# Substitutions in a minibinder against a NUDIX hydrolase

The starting design was an 81-residue minibinder with three helices, modeled against a NUDIX hydrolase from an unclassified Microbacterium.

Target sequence: MSEDVTPPRTGNGGIPGSVELIVHRYPSPSWLPTGSIAEVVSGGTPEPPMAMVRLLLRQGRSVFCVPREGTGALDLPTRRVMFPGDGTDEARVLASEVTLADAEVDYVGCVRNIVMHPDEDYEWPGPIARFGVWRTEEPPRVPGTWVEVDDSSPLAARHWYPLLSRI

Starting binder sequence: HPLTEAEIAELDYERLERRKRRIQRDLRSGGSAPISSRAIQDPNSDAAGATTPEARLRWLENNLERTAGLIEYFARIAAQQ

A model of the two together, with the target as the first chain:
Amino acid sequence: MSEDVTPPRTGNGGIPGSVELIVHRYPSPSWLPTGSIAEVVSGGTPEPPMAMVRLLLRQGRSVFCVPREGTGALDLPTRRVMFPGDGTDEARVLASEVTLADAEVDYVGCVRNIVMHPDEDYEWPGPIARFGVWRTEEPPRVPGTWVEVDDSSPLAARHWYPLLSRI
Amino acid sequence: HPLTEAEIAELDYERLERRKRRIQRDLRSGGSAPISSRAIQDPNSDAAGATTPEARLRWLENNLERTAGLIEYFARIAAQQ
Repeated sequence: MSEDVTPPRTGNGGIPGSVELIVHRYPSPSWLPTGSIAEVVSGGTPEPPMAMVRLLLRQGRSVFCVPREGTGALDLPTRRVMFPGDGTDEARVLASEVTLADAEVDYVGCVRNIVMHPDEDYEWPGPIARFGVWRTEEPPRVPGTWVEVDDSSPLAARHWYPLLSRI
Repeated sequence: HPLTEAEIAELDYERLERRKRRIQRDLRSGGSAPISSRAIQDPNSDAAGATTPEARLRWLENNLERTAGLIEYFARIAAQQ
């Protein structure tokens, strides 16, 4: 039989031919219970249940950031997913809030936490919590900070940062 | 026998509710609720920087609401089979 592979079926909002790839793994990361894994996954389609969505706006070598509510540390704009689903509707809402426009969004990938044995300090439902990233070409129209994504970027410590190597 | 997705979500709800009640009790007794080092390091949690028990409770209430929705979602999917 031919070695040609048919494109994977698209999910919600997916692009035909987009193939899921694990681009980084964090074995036993400090933010998860012992023995858990976090994986950075590029491509594919968004899958339920989605816990949170992030919006990637890129201009040249910079990405648009806002301060996180708690620490004030810079991160991509975020929106929690409160209803069961794959996060696509929440990503569209987030894009319209940030861009003040009816912006097109494209799924980039996610970070997923895989926690088979939650302990009393773990605050997410499991076993898999997904934190998806969508991008838009529409410029932001709200206050924020453009942060360079170079070798010494302050964003390099973000768990989603490996997704930028695939864009 | 493996648990269903709805049963797993029910266990998650109970675990989160126990944690919420612990924080509420600490608040009522005037004690300081310890801030977990994991919560400080969690890159997805607004509560990662939250140092007050009130901010912690709001975070937990959001995740309890979400988990209740997951219980109903998974139960509905199973009934459709």

Binder helix 1 lay along the target's acidic loop, P118 to G126. Helix 2 met target S30 to P33, the following loop reached target R54, R68 and H159, and helix 3 ran past target R80 to P84. All structures and outcomes here are model predictions, untested by experiment.

Each mutant was built on the baseline, the best design up to that point. Substitutions always refer to the binder.

## Mutant 1: D12W and P43T

D12W with P43T seemed to diminish predicted affinity. In helix 1, tryptophan gave up a hydrogen bond to the target's G126 backbone and spread across F83 and E123 to P125. In the loop, threonine lost proline's packing on target W31 and H159. The binder also shifted, so the bulky ring may have been accommodated at the expense of other contacts.

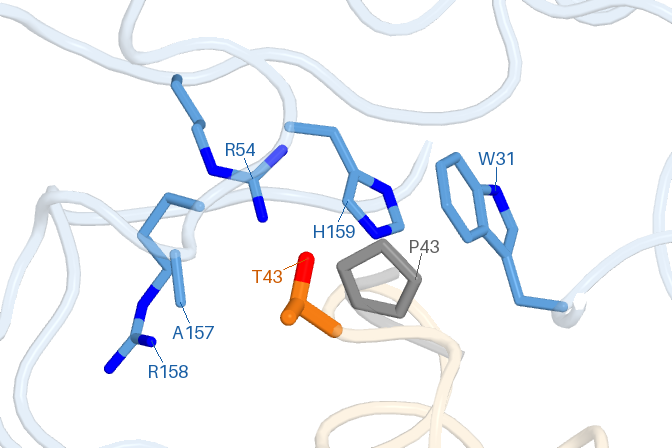
P43T near target W31, R54 and H159, with the old side chain gray, the new one orange and target residues blue. Throughout, dashed lines are the polar contacts of just the one model drawn; some don't hold up in repeat predictions, and the text doesn't count them.

## Mutant 2: R38Q and N44D

Compared with the baseline, the binder carrying R38Q and N44D showed a large loss of predicted affinity. Glutamine in helix 2 reduced the salt bridge with target D119 to a hydrogen bond. Aspartate in the loop paired with target R54, but sat near the like-charged D75 and lost packing on W124 and F131.

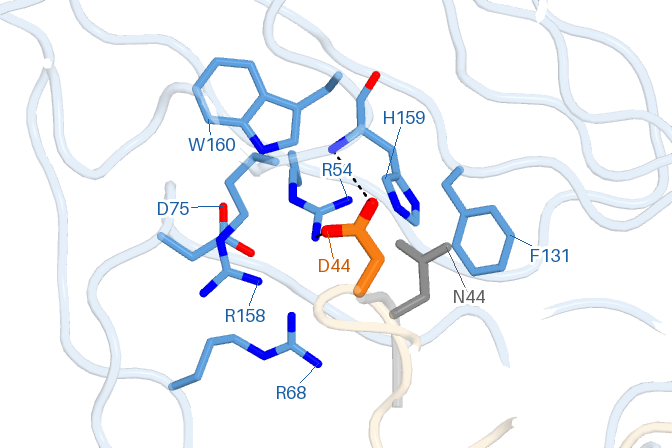
N44D among target R54, D75, F131 and H159.

## Mutant 3: R22M and R38A

Predicted binding after R22M and R38A was worse than the baseline's. Binder R22 had only grazed the target, and methionine made no lasting contact. Alanine at 38 still touched target W31 but lost L32, P33 and the D119 salt bridge, making it the likelier cause.

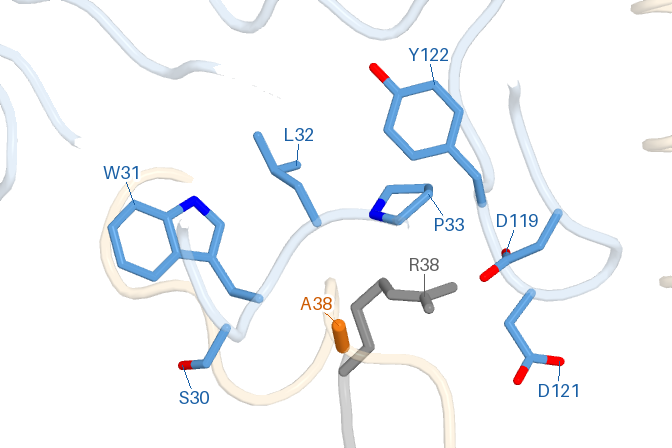
R38A beside target W31, L32, P33 and D119.

## Mutant 4: Y73S

Against the baseline, Y73S lost heavily on predicted binding. The tyrosine in helix 3 had rested on target P84, and with serine the model could not place the binder reliably. Aromatic rings pack well against proline, and a small polar side chain probably could not replace that support.

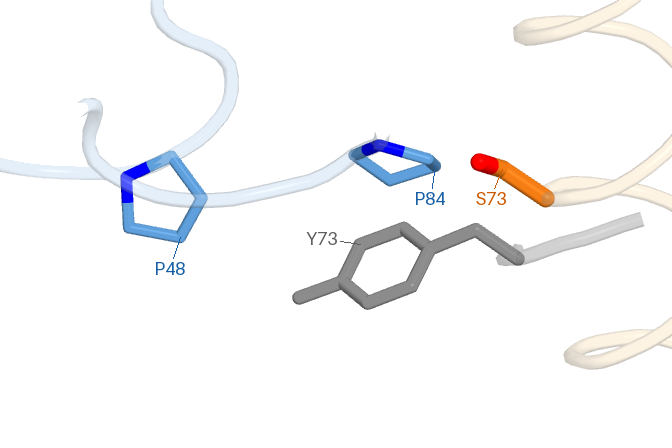
Y73S overlaid on the earlier design's pose, near target P48 and P84.

## Mutant 5: N44D

Predicted affinity after N44D alone stood below the baseline's. Despite a salt bridge to target R54, aspartate lost asparagine's contacts with R68, W124, F131 and H159. A neutral amide both donates and accepts hydrogen bonds, which probably suited this site better than a negative charge beside target D75. The larger drop in mutant 2 suggested that R38Q had carried its own cost.

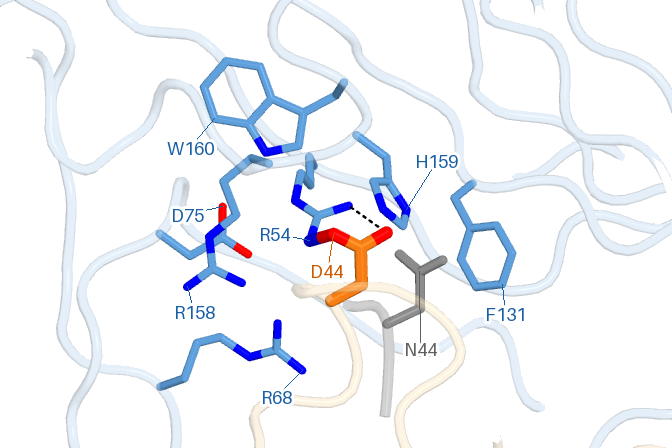
N44D near target R54, R68, D75 and H159.

## Mutant 6: N62D

When N62D was modeled, the complex was stabilized, and this mutant became the baseline. Asparagine in helix 3 had only brushed target R80 and M82, whereas aspartate formed a salt bridge with R80. That charge pairing plausibly helped, although contacts along helix 1 also rearranged.

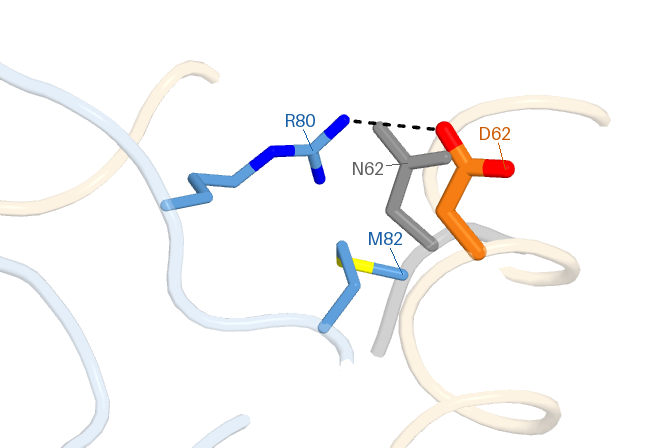
N62D next to target R80 and M82.

## Mutant 7: I8L, R15I and R19A

I8L, R15I and R19A together seemed to diminish predicted affinity severely, leaving no dependable binding position. In helix 1, I8 had packed on target G126 and P127, R15 had hydrogen-bonded to the D119 and Y122 backbone, and R19 had paired with D121. Isoleucine and alanine side chains offer neither charge nor hydrogen bonds to this acidic loop, a plausible explanation, though no substitution was isolated.

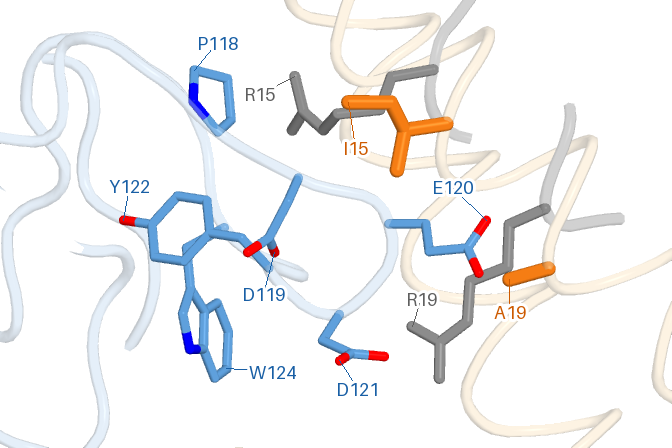
R15I and R19A along target P118 to Y122.

## Mutant 8: R18N, R38N and W59R

Compared with the baseline, the binder carrying R18N, R38N and W59R showed a loss of predicted affinity. The short, neutral asparagines gave up salt bridges to target E120 and D119, respectively. In helix 3, arginine lost tryptophan's hydrogen bond to target E123 and brought positive charge near R80. Any of these could have contributed.

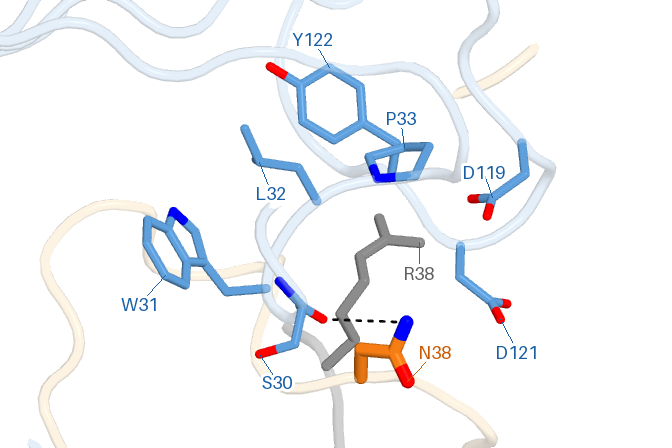
R38N near target W31, L32 and D119.

## Mutant 9: S45I, R66M and Y73F

Predicted binding after S45I, R66M and Y73F was far worse than the baseline's, and no trustworthy arrangement emerged. Binder S45 in the loop and R66 in helix 3 had both hydrogen-bonded to target E123, while Y73 had packed on P48 and P84. Each substitution removed a polar group, but their individual effects could not be separated.

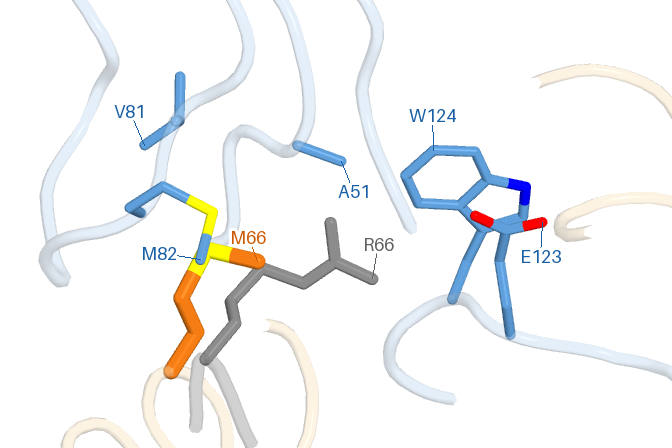
R66M overlaid on the earlier design's pose, near target M82, E123 and W124.

## Mutant 10: E17R, A68E and G69N

Against the baseline, E17R, A68E and G69N likely won on predicted binding, and all three were carried forward. Positions 17 and 68 made no steady contact before or after. In helix 3, G69 had barely reached target P84, whereas asparagine packed on M82 and F83 and hydrogen-bonded to the M82 backbone. Filling that space was the most visible explanation, though indirect help from the other two remained possible.

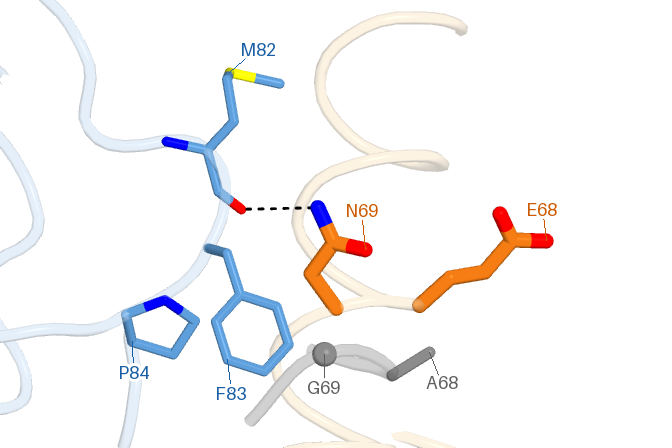
G69N and A68E near target M82, F83 and P84.

## Mutant 11: E10Q and R66Y

Predicted affinity after E10Q and R66Y stood above the baseline's, so both were kept. Position 10 remained out of contact. Tyrosine at 66 preserved packing on target M82 and W124 and removed a positive charge near R80, which may have helped. Yet the salt bridge to target E123 disappeared, as did those from binder D46 and D62 to R80, so the contacts only partly explained the gain.

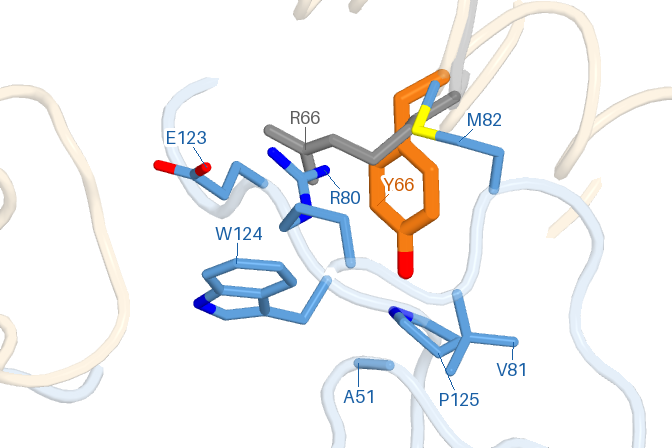
R66Y among target R80, M82, E123 and W124.

## Mutant 12: R18Y and F74A

When R18Y and F74A were modeled, the complex was essentially unaffected, and the baseline stayed. Tyrosine in helix 1 kept the packing on target E120 without the salt bridge. Alanine in helix 3 lost contact with target P125, while binder L70 gained packing on W124. Neither lost interaction appeared essential.

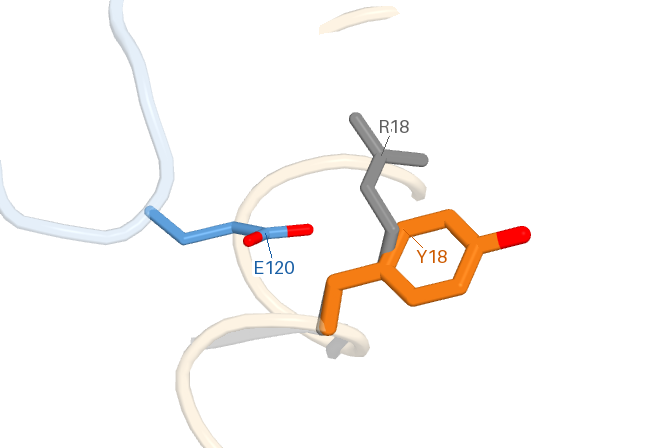
R18Y beside target E120.

## Mutant 13: I8M and E65L

I8M with E65L seemed to leave predicted affinity intact, and neither was adopted. Methionine in helix 1 only skimmed target P127, where isoleucine had packed. Leucine in helix 3 lay against target M82 just as glutamate had, so a more hydrophobic side chain brought no evident benefit.

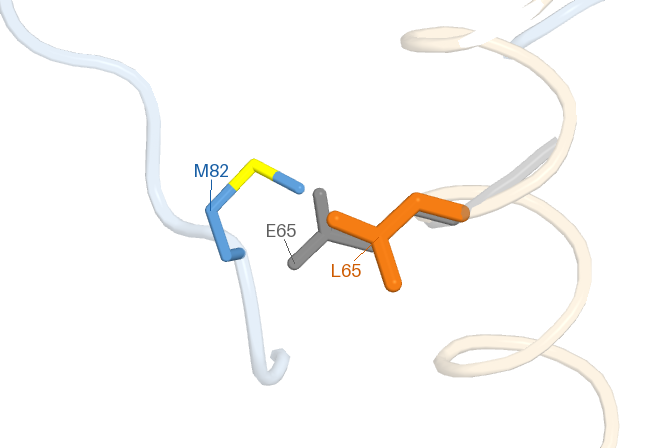
E65L next to target M82.

## Mutant 14: R38H, D42Q and E72G

Compared with the baseline, the binder carrying R38H, D42Q and E72G showed a loss of predicted affinity. Histidine hydrogen-bonded to the target's S30 and L32 backbone but lost W31, P33 and the D119 salt bridge. Glutamine in the loop kept aspartate's contacts with target W31 and W124. Position 72 had no steady contact, although glycine could have loosened helix 3.

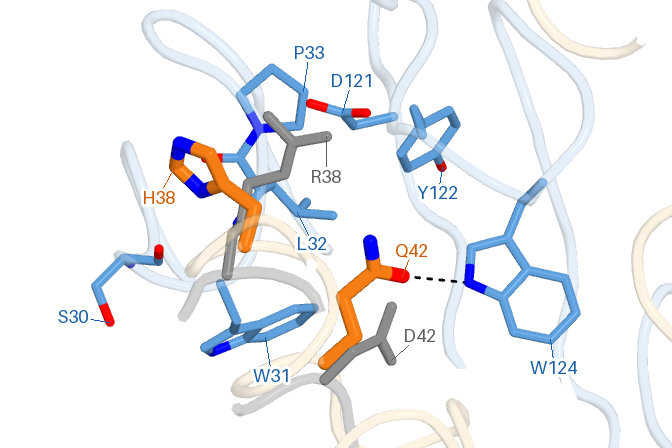
R38H and D42Q near target S30, W31, L32 and W124.

## Mutant 15: R18F and E65G

Predicted binding after R18F and E65G was on par with the baseline's, and the pair was not kept. Phenylalanine, like tyrosine earlier, packed on target E120 without a salt bridge, while glycine gave up contact with target M82. Both positions again looked tolerant.

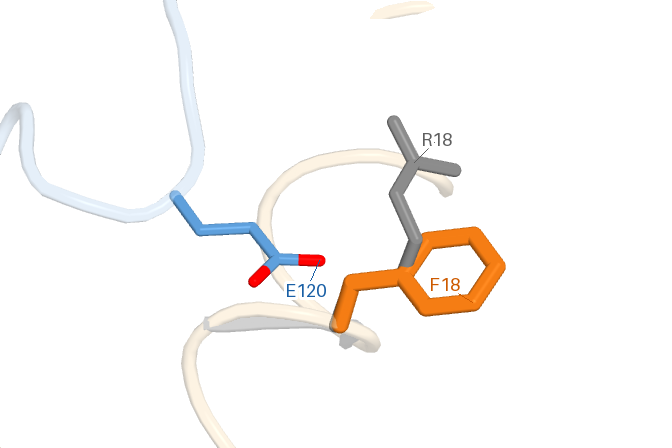
R18F beside target E120.

## Mutant 16: R19V, R38P and E72G

Against the baseline, R19V, R38P and E72G lost by a wide margin on predicted binding. Valine still touched target E120 but lost the hydrogen bond to its backbone and the packing on Y122 and E123. Proline retained only target W31, forfeiting the D119 salt bridge. Position 72 stayed out of contact. Besides removing long, charged side chains, these substitutions introduced residues that helices generally disfavor.

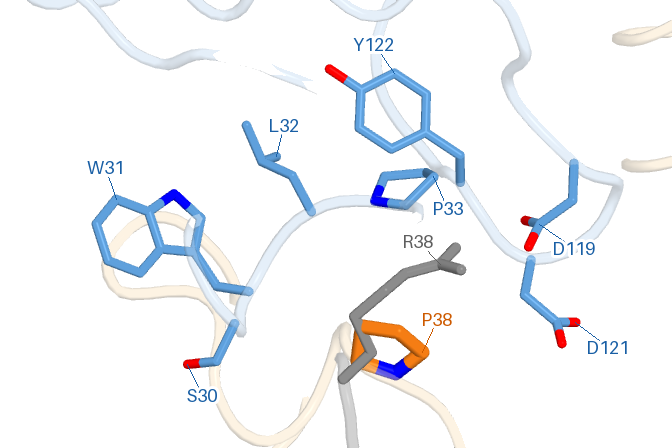
R38P near target W31, P33 and D119.

## Mutant 17: Y66R and N69F

Predicted affinity after Y66R and N69F stood level with the baseline's, which was retained. Arginine lost packing on target M82 and again sat near R80, while binder D62 recovered its salt bridge to R80. Phenylalanine packed on target M82 and F83 without asparagine's hydrogen bond. Gains and losses may have offset each other.

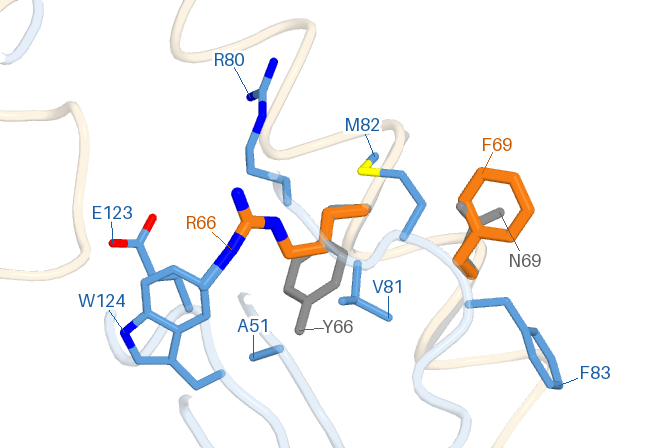
Y66R and N69F among target R80, M82, F83 and W124.

## What the predictions favor

The best design was mutant 11, carrying E10Q, E17R, N62D, R66Y, A68E and G69N. It was confidently placed and predicted to bind far better than the starting design.

Final binder sequence: HPLTEAEIAQLDYERLRRRKRRIQRDLRSGGSAPISSRAIQDPNSDAAGATTPEARLRWLEDNLEYTENLIEYFARIAAQQ

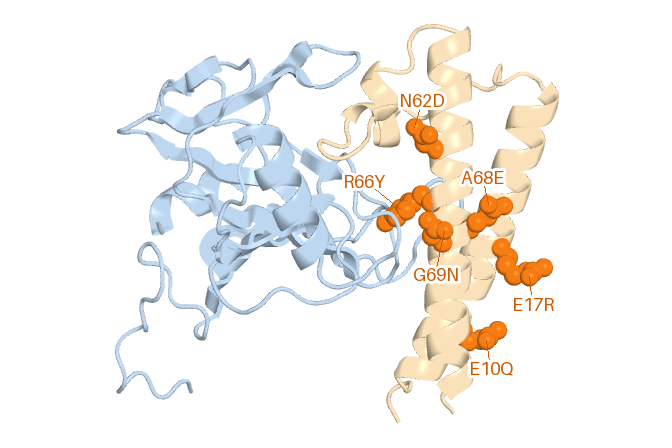
The whole final complex, with the target pale blue, the binder pale orange and side chains that differ from the start as orange spheres.

The predictions favored arginines at binder positions 15, 19 and 38, facing the target's acidic loop, with R38 also packing on target W31 to P33. Every mutant replacing one of them fared worse, although always alongside other substitutions. Binder position 18 tolerated aromatic rings, and position 65 accepted leucine or glycine.

Single substitutions gave the clearest guidance: neutral asparagine at binder 44, aspartate at 62 near target R80, and tyrosine at 73 against target P84. Combined substitutions more tentatively favored tyrosine at 66 and asparagine at 69, covering target M82, F83 and W124, though arginine and phenylalanine together did about as well.

The models argued against negative charge at binder 44, serine at 73, and replacing the arginines at 15, 19 or 38 with shorter, uncharged side chains.